Substitutions in a minibinder against a Paenibacillaceae MarR family transcriptional regulator

The binder covered one face of a helix near the N-terminus of this MarR family regulator, together with the following loop and the start of the next helix. Along that face, small alanine and threonine side chains lay among larger polar and aromatic ones. The binder was a 68-residue chain with two helices.

Target sequence: METKEIVFRQLTAVIASAHQLHYEMLKDVPLDDLTPLQYEIMEFLWVKQPQTLSQISECKGISMPNTSREIKRLSELGFCQKLEDREDRRKQHIHLTELGEKRMSAVFDHMREHFYRRIRGIPEDKLGEVSAAMALLESTILRV

Starting binder sequence: PMSPRYRFYLRELRQLIAFARELRREIEEARRRGEDDRRARESLGMTLSLIGMYAEFAREELERIRRQ

In silico complex, binder last:
Amino acid sequence: METKEIVFRQLTAVIASAHQLHYEMLKDVPLDDLTPLQYEIMEFLWVKQPQTLSQISECKGISMPNTSREIKRLSELGFCQKLEDREDRRKQHIHLTELGEKRMSAVFDHMREHFYRRIRGIPEDKLGEVSAAMALLESTILRV
Amino acid sequence: PMSPRYRFYLRELRQLIAFARELRREIEEARRRGEDDRRARESLGMTLSLIGMYAEFAREELERIRRQ
């Protein structure tokens, strides 16, 4: 088997494991104030803001009507806001508010605590190896 | 004798199948409680796709071993 196919199959395994870890880290986070769909939009904005409705719809695989409705609901909750595009005033860019950013920061703090418990038995030199491997991935096959 | 690739695919399959079973239990429980199950259903869909992919990889490797 060629090296490129081996790496591809290893990448799919990493993606699968990362998905399971991410799911587990969020399982116990109190998200009673957000539906799962609202949370997905908030998380996307936390990582990638600013975004248009079209960008959110395309990236998350959510219809434009559903995306618009959930952004309206999130704005009513005080978590995000719409700002006019400087080049095209008909396009709106979506940002998290200070409240929205505080909410997502708290979620990520909870996930960090879960992650620290998960790695608690791993020696420092092994974490160094993991860090170097992550940097290699980011500079090569994961470069955006 | 099992190859390292075949053992790797079987390990991935076992993990994916175990996770799929957990997700199915969560979906059933959410439905009993009238709770939103969208996150678990989407995760299950992705997990089932990966099971299919790794089953194919395992079959390919087993055929390669038998030709030796």

Nothing here was measured: the structures were predicted, and every effect on binding was a computational judgment of the modelled interface. Each step altered the working design, the best one so far, and was compared with it. Substitutions always refer to the binder.

Step 1 made Y9W and D36P. Y9, in the first helix, had hydrogen-bonded to and rested against target R9, while D36, in the loop, had touched target P36. The predicted effect was favorable for binding, and both were carried forward. W9 gave up the hydrogen bond but spanned target R9 and A13, and P36 made no steady contact. Binder Y54 also settled against target T12. The broader ring may have covered the helix better, or proline may have stiffened the loop.

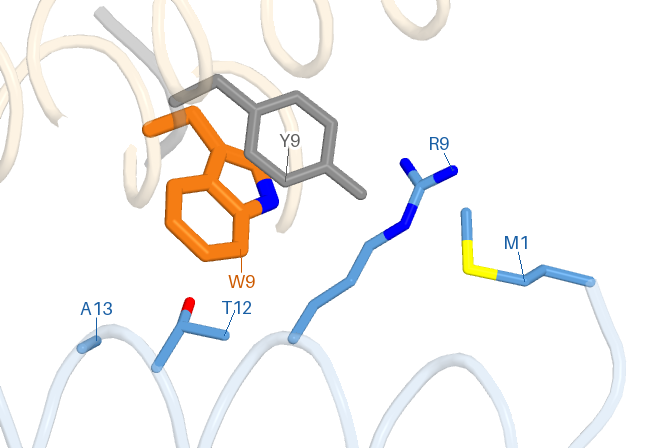
Y9W near target R9, T12 and A13, with the old side chain gray, the new one orange and target residues blue. These views use one predicted model apiece and draw its polar contacts as dashes; some don't hold up in repeat predictions, and the text doesn't count them.

Step 2 made E42A and F57W in the second helix. E42 had no steady contact by then, and F57 lay against target R9. The pair made predicted binding stronger and joined the working design. A42 stayed free of the target, while W57 reached T12 as well as R9. A larger ring plausibly suited the carbon-rich parts of those target side chains, though E42A may have contributed.

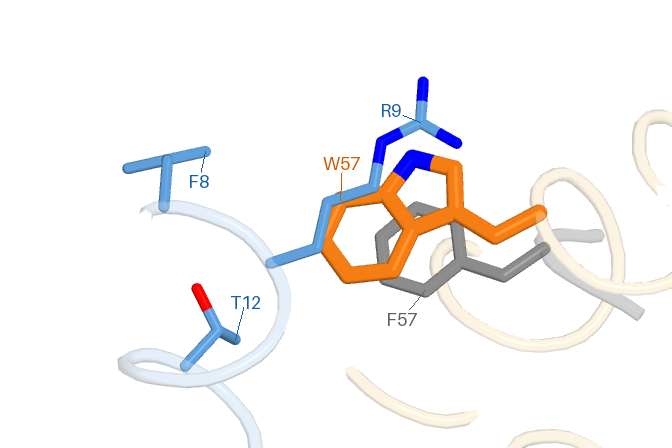
F57W with target F8, R9 and T12.

Step 3 made W9Y, replacing the ring that spanned target R9 and A13. The variant was predicted to bind less strongly than the working design, so W9 stayed. Tyrosine recovered its hydrogen bond to target R9 but left A13. In this setting, the wider coverage seemed worth more than the polar contact.

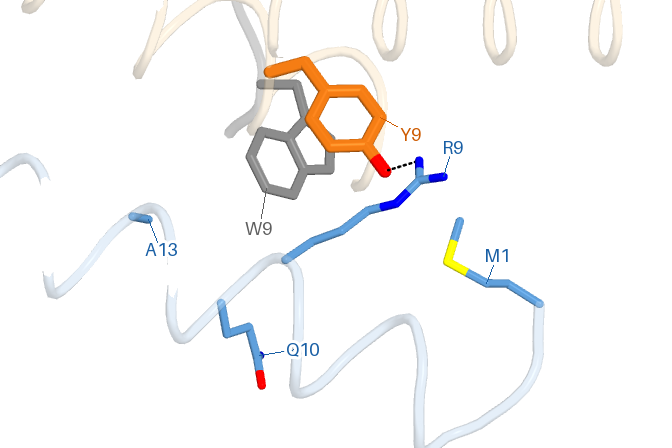
W9Y with target M1, R9, Q10 and A13.

Step 4 made Y54F. The second-helix tyrosine had rested on target T12 and A13 and hydrogen-bonded to their backbone. After the substitution, computed affinity was higher, and F54 was kept. It retained the packing and added target A16. Helical backbone groups already have hydrogen-bond partners, so the hydroxyl probably offered little on a patch suited to a nonpolar ring.

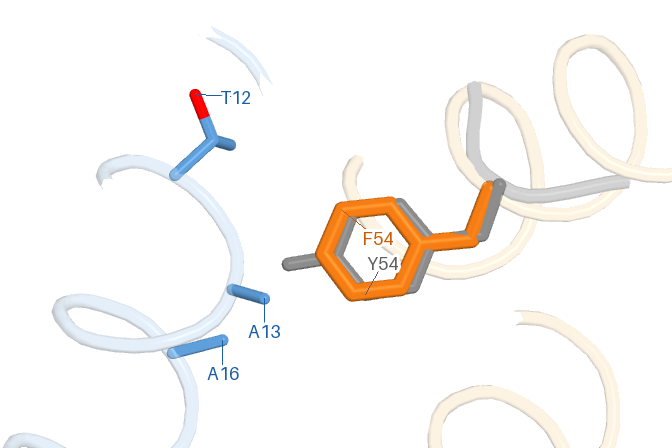
Y54F with target T12, A13 and A16.

Step 5 made R39F, M46F and L62R in the second helix. R39 had touched target Y23 and L26, hydrogen-bonding to the Y23 backbone; M46 had touched target H19; L62 had no steady partner. According to the model, the set likely had no effect on binding, and it was not kept. F39 turned toward target L31, T35, P36 and Y39, F46 stayed on H19, and R62 found no partner. The new packing may only have repaid what arginine lost.

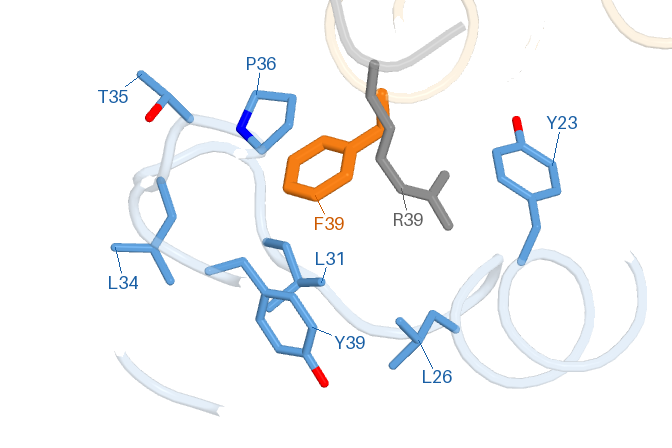
R39F with target Y23, L26, L31, T35, P36 and Y39.

Step 6 made F19Q, where the first-helix phenylalanine had lain against target Q20 and Y23. The variant was expected to lose much of its affinity and was dropped. The model could not place it reliably, so no new contacts could be read. A flexible, polar amide was presumably a poor replacement for a ring beside the target's tyrosine.

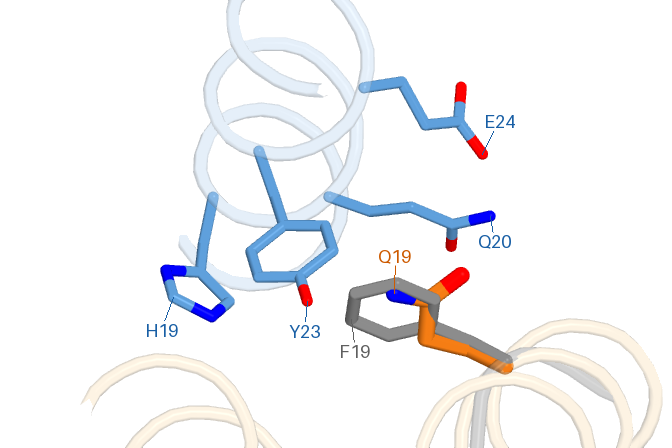
F19Q laid onto the working design's pose, with target H19, Q20, Y23 and E24.

Step 7 made E12L and F19S. In the first helix, E12 had touched target A13, and F19 target Q20 and Y23. The computed effect was strongly unfavorable, and neither was kept. No dependable binding arrangement emerged. Losing the ring at 19 could have sufficed, as in step 6, leaving the effect of E12L unknown.

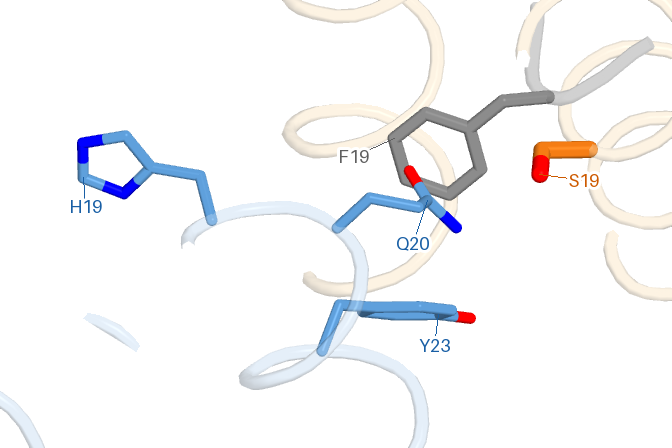
F19S with target H19, Q20 and Y23.

Step 8 made E12N and M46F, whose original residues had touched target A13 and H19 respectively. They made predicted binding about the same, and the working design stood. N12 only grazed target A13 and S17, while F46 remained on H19. The glutamate at 12 appeared dispensable, and the ring at 46 found no additional partner.

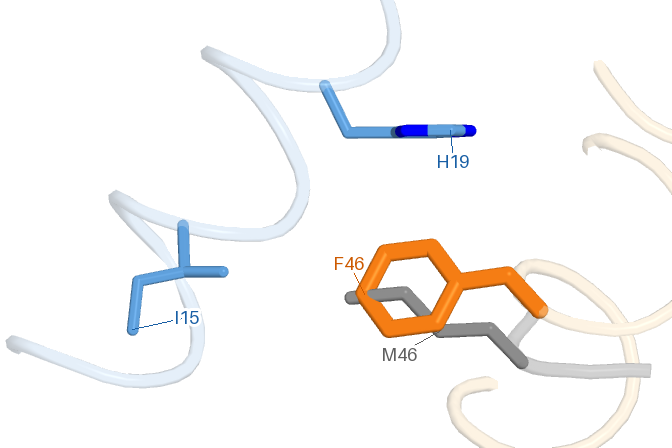
M46F with target I15 and H19.

Step 9 made F8E, at a first-helix ring that had rested on target A13. This variant was predicted to bind far less strongly than the working design and was discarded. Its position on the target was uncertain. An alanine methyl group offers a carboxylate no partner, so the loss probably reflected exchanging nonpolar packing for an unsatisfied charge.

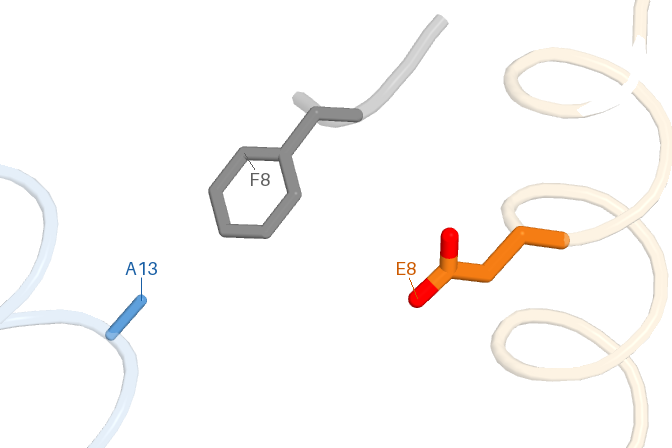
F8E laid onto the working design's pose, with target A13.

Step 10 made E26V. This first-helix glutamate had leaned on and hydrogen-bonded to target Y23, and formed a salt bridge with target K27. After the change, modelled affinity was much lower, and E26 was retained. The complex had no trustworthy arrangement. Short, nonpolar valine could supply neither polar interaction, a likely reason for the loss.

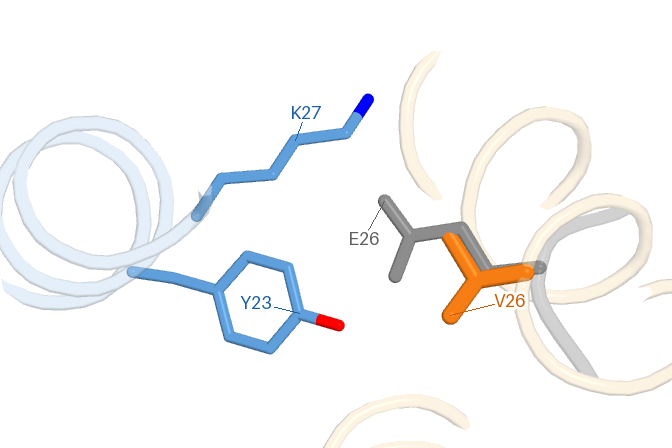
E26V laid onto the working design's pose, with target Y23 and K27.

Step 11 made W9Y, M46F and L50M. W9 had covered target R9 and A13, M46 had touched target H19, and L50, in the second helix, target A16. The model indicated that the set likely enhanced binding, and all three were carried forward. Y9 hydrogen-bonded to target R9 again, M50 stayed on A16, and F46 now reached both A16 and H19, while binder F54 left A16. W9Y alone had been unfavorable and M46F had appeared only in neutral variants, so repacking around target A16 was a plausible explanation, without any one substitution earning the credit.

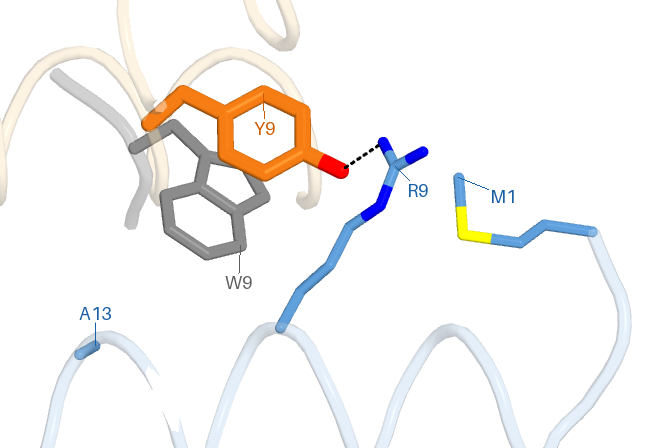
W9Y with target M1, R9 and A13.

Step 12 made F19L and A40S. F19 had rested on target Q20 and Y23, which A40, in the second helix, only brushed. The variant was expected to lose a great deal of affinity and was set aside. L19 kept target Q20 but lost Y23, although S40 hydrogen-bonded to that tyrosine. Hydrophobicity alone seemed insufficient at 19, with the caveat that A40S was never tested separately.

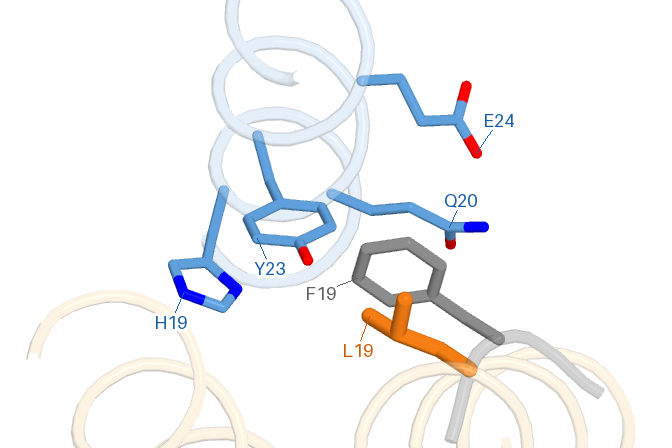
F19L with target H19, Q20, Y23 and E24.

Step 13 made F19T, another replacement for the ring against target Q20 and Y23. The predicted effect was strongly unfavorable, and F19 stayed. The model settled on no reliable complex. Like glutamine, serine and leucine, threonine lacks a broad aromatic face, which was probably what this site needed.

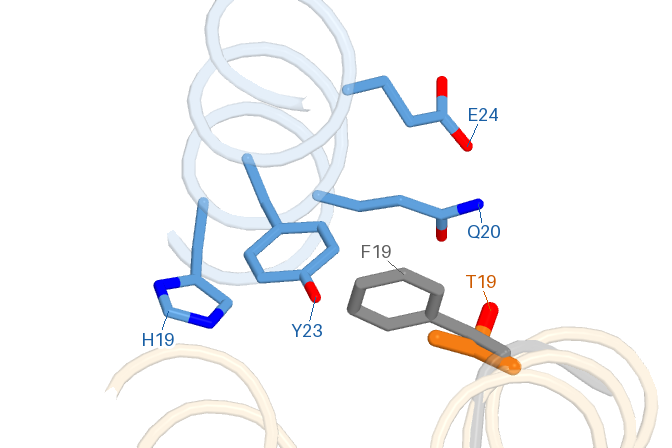
F19T laid onto the working design's pose, with target H19, Q20, Y23 and E24.

Step 14 made R32E and R39F. R32, in the first helix, had no steady target contact, and R39 now lay against target Y23 and L31. Together they made predicted binding much weaker and were dropped. The binder could not be placed with confidence, and the earlier contacts did not explain why. R39F had been tolerated in step 5, so suspicion fell on the charge reversal at 32 or on the combination.

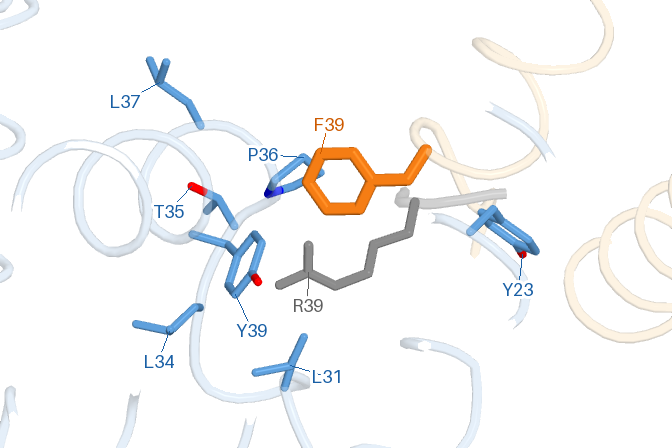
R39F laid onto the working design's pose, with target Y23, L31, T35, P36 and Y39.

Step 15 made E12N and R39F, replacing residues that had touched target A13 and target Y23 and L31, respectively. The variant was computed to bind about as strongly as the working design and was not adopted. N12 again skimmed target A13 and S17, and F39 again met target L31, T35, P36 and Y39. This suggested that R39F alone had not caused the loss in step 14.

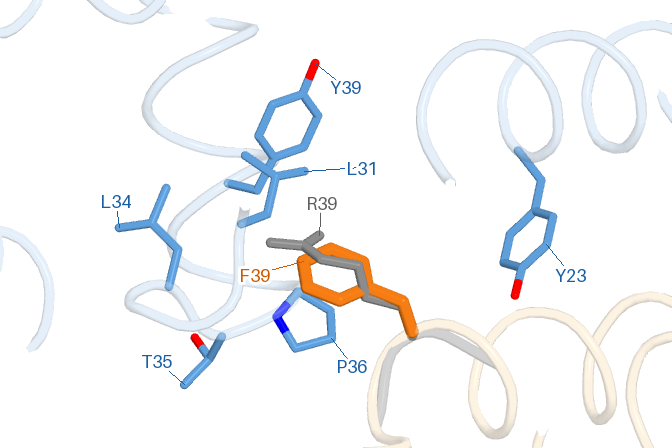
R39F with target Y23, L31, T35, P36 and Y39.

Step 16 made Q15R, at a first-helix glutamine that had hydrogen-bonded to target Q20. Afterward, predicted affinity was essentially the same, and Q15 remained. R15 bonded to target S17 instead, apparently trading one polar contact for an equivalent one.

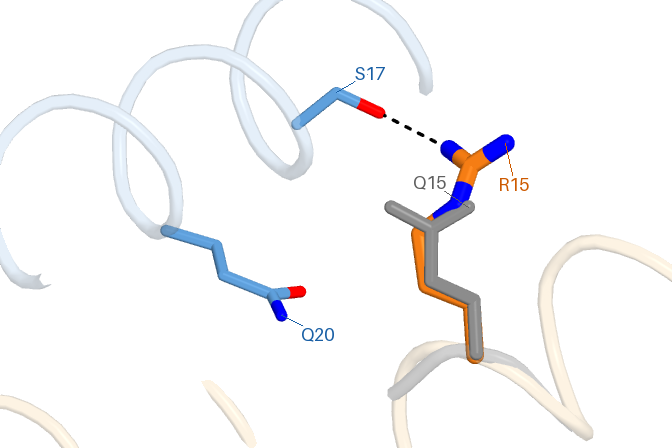
Q15R with target S17 and Q20.

Step 17 made G45R, at a second-helix position without steady target contact. By the model's account, it likely had no effect on binding, and it was not kept. The arginine found no partner either, presumably because it lay outside the interface.

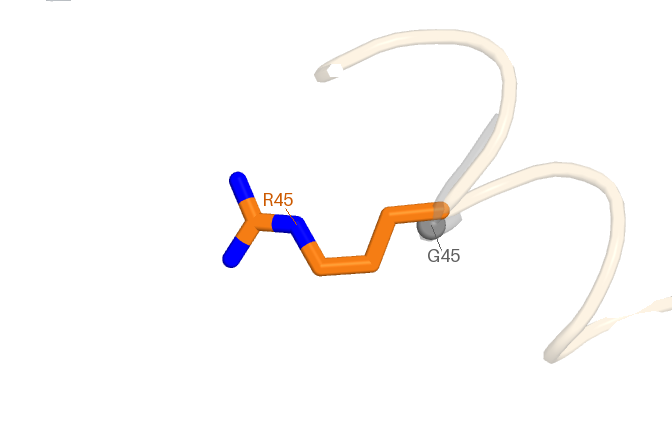
G45R, with no target residue close enough to be drawn.

Step 18 made Y9N and F46L. Y9 had packed against and hydrogen-bonded to target R9, and F46 had spanned target A16 and H19. The variant was expected to lose substantial affinity and was discarded. N9 had no lasting contact, and L46 held only target H19. Both smaller side chains covered less of the helix, and either or both could have caused the loss.

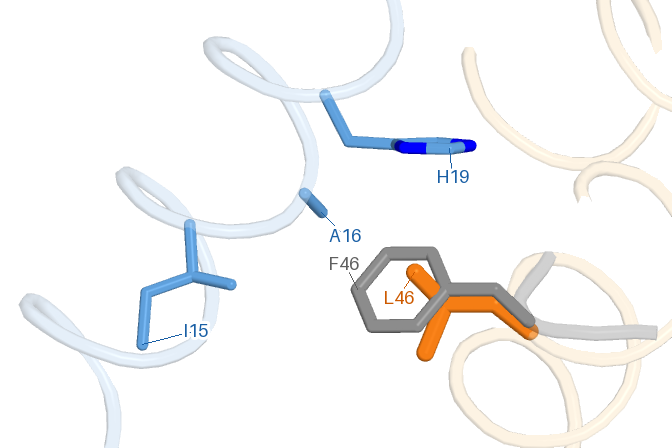
F46L with target I15, A16 and H19.

Step 19 made E22A and M50I. E22, in the first helix, had sat near the like charge of target E24, and M50 on target A16. The computed effect was about neutral, and the working design was unchanged. A22 made no steady contact, I50 touched target T12 and A16, and binder M53 also met T12. The apparent repulsion may have been minor, and isoleucine seemed an acceptable nonpolar alternative.

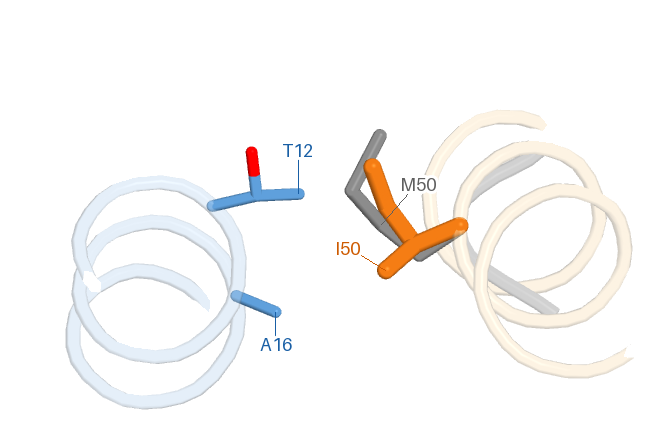
M50I with target T12 and A16.

The best design overall was the one from step 11. It carried D36P, E42A, M46F, L50M, Y54F and F57W, with position 9 back to tyrosine. It was predicted to bind far better than the start, through a confidently modelled interface.

Final binder sequence: PMSPRYRFYLRELRQLIAFARELRREIEEARRRGEPDRRARASLGFTLSMIGMFAEWAREELERIRRQ

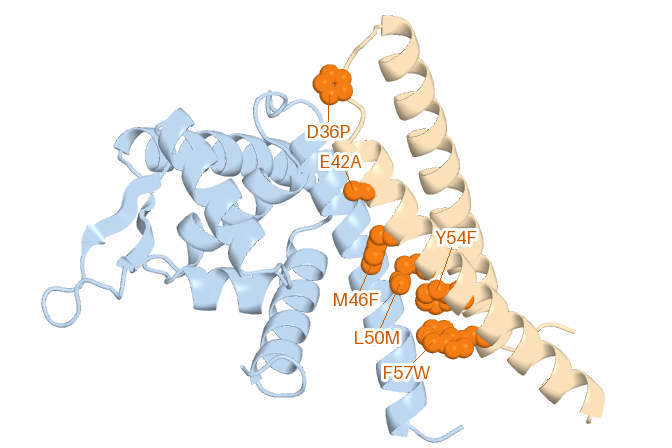
The final complex, with the target pale blue, the binder pale orange and side chains that differ from the start as orange spheres.

The predictions favored large, mostly aromatic binder side chains over the small residues of the target helix: F8 on A13, F54 without a hydroxyl on T12 and A13, and W57 on target F8, R9 and T12. They favored F46 across target A16 and H19, beside a nonpolar residue at 50, and a ring at 9 against target R9, with tryptophan or tyrosine depending on the other substitutions. Further along, they favored an aromatic F19 against target Q20 and Y23, and an acidic E26 reaching Y23 and K27.

Binder positions 12, 15, 22, 39 and 45 tolerated some change without predicted gain. The predictions argued against a non-aromatic residue at 19, an acid at 8, valine at 26, shrinking 9 and 46 together, and pairing R32E with R39F.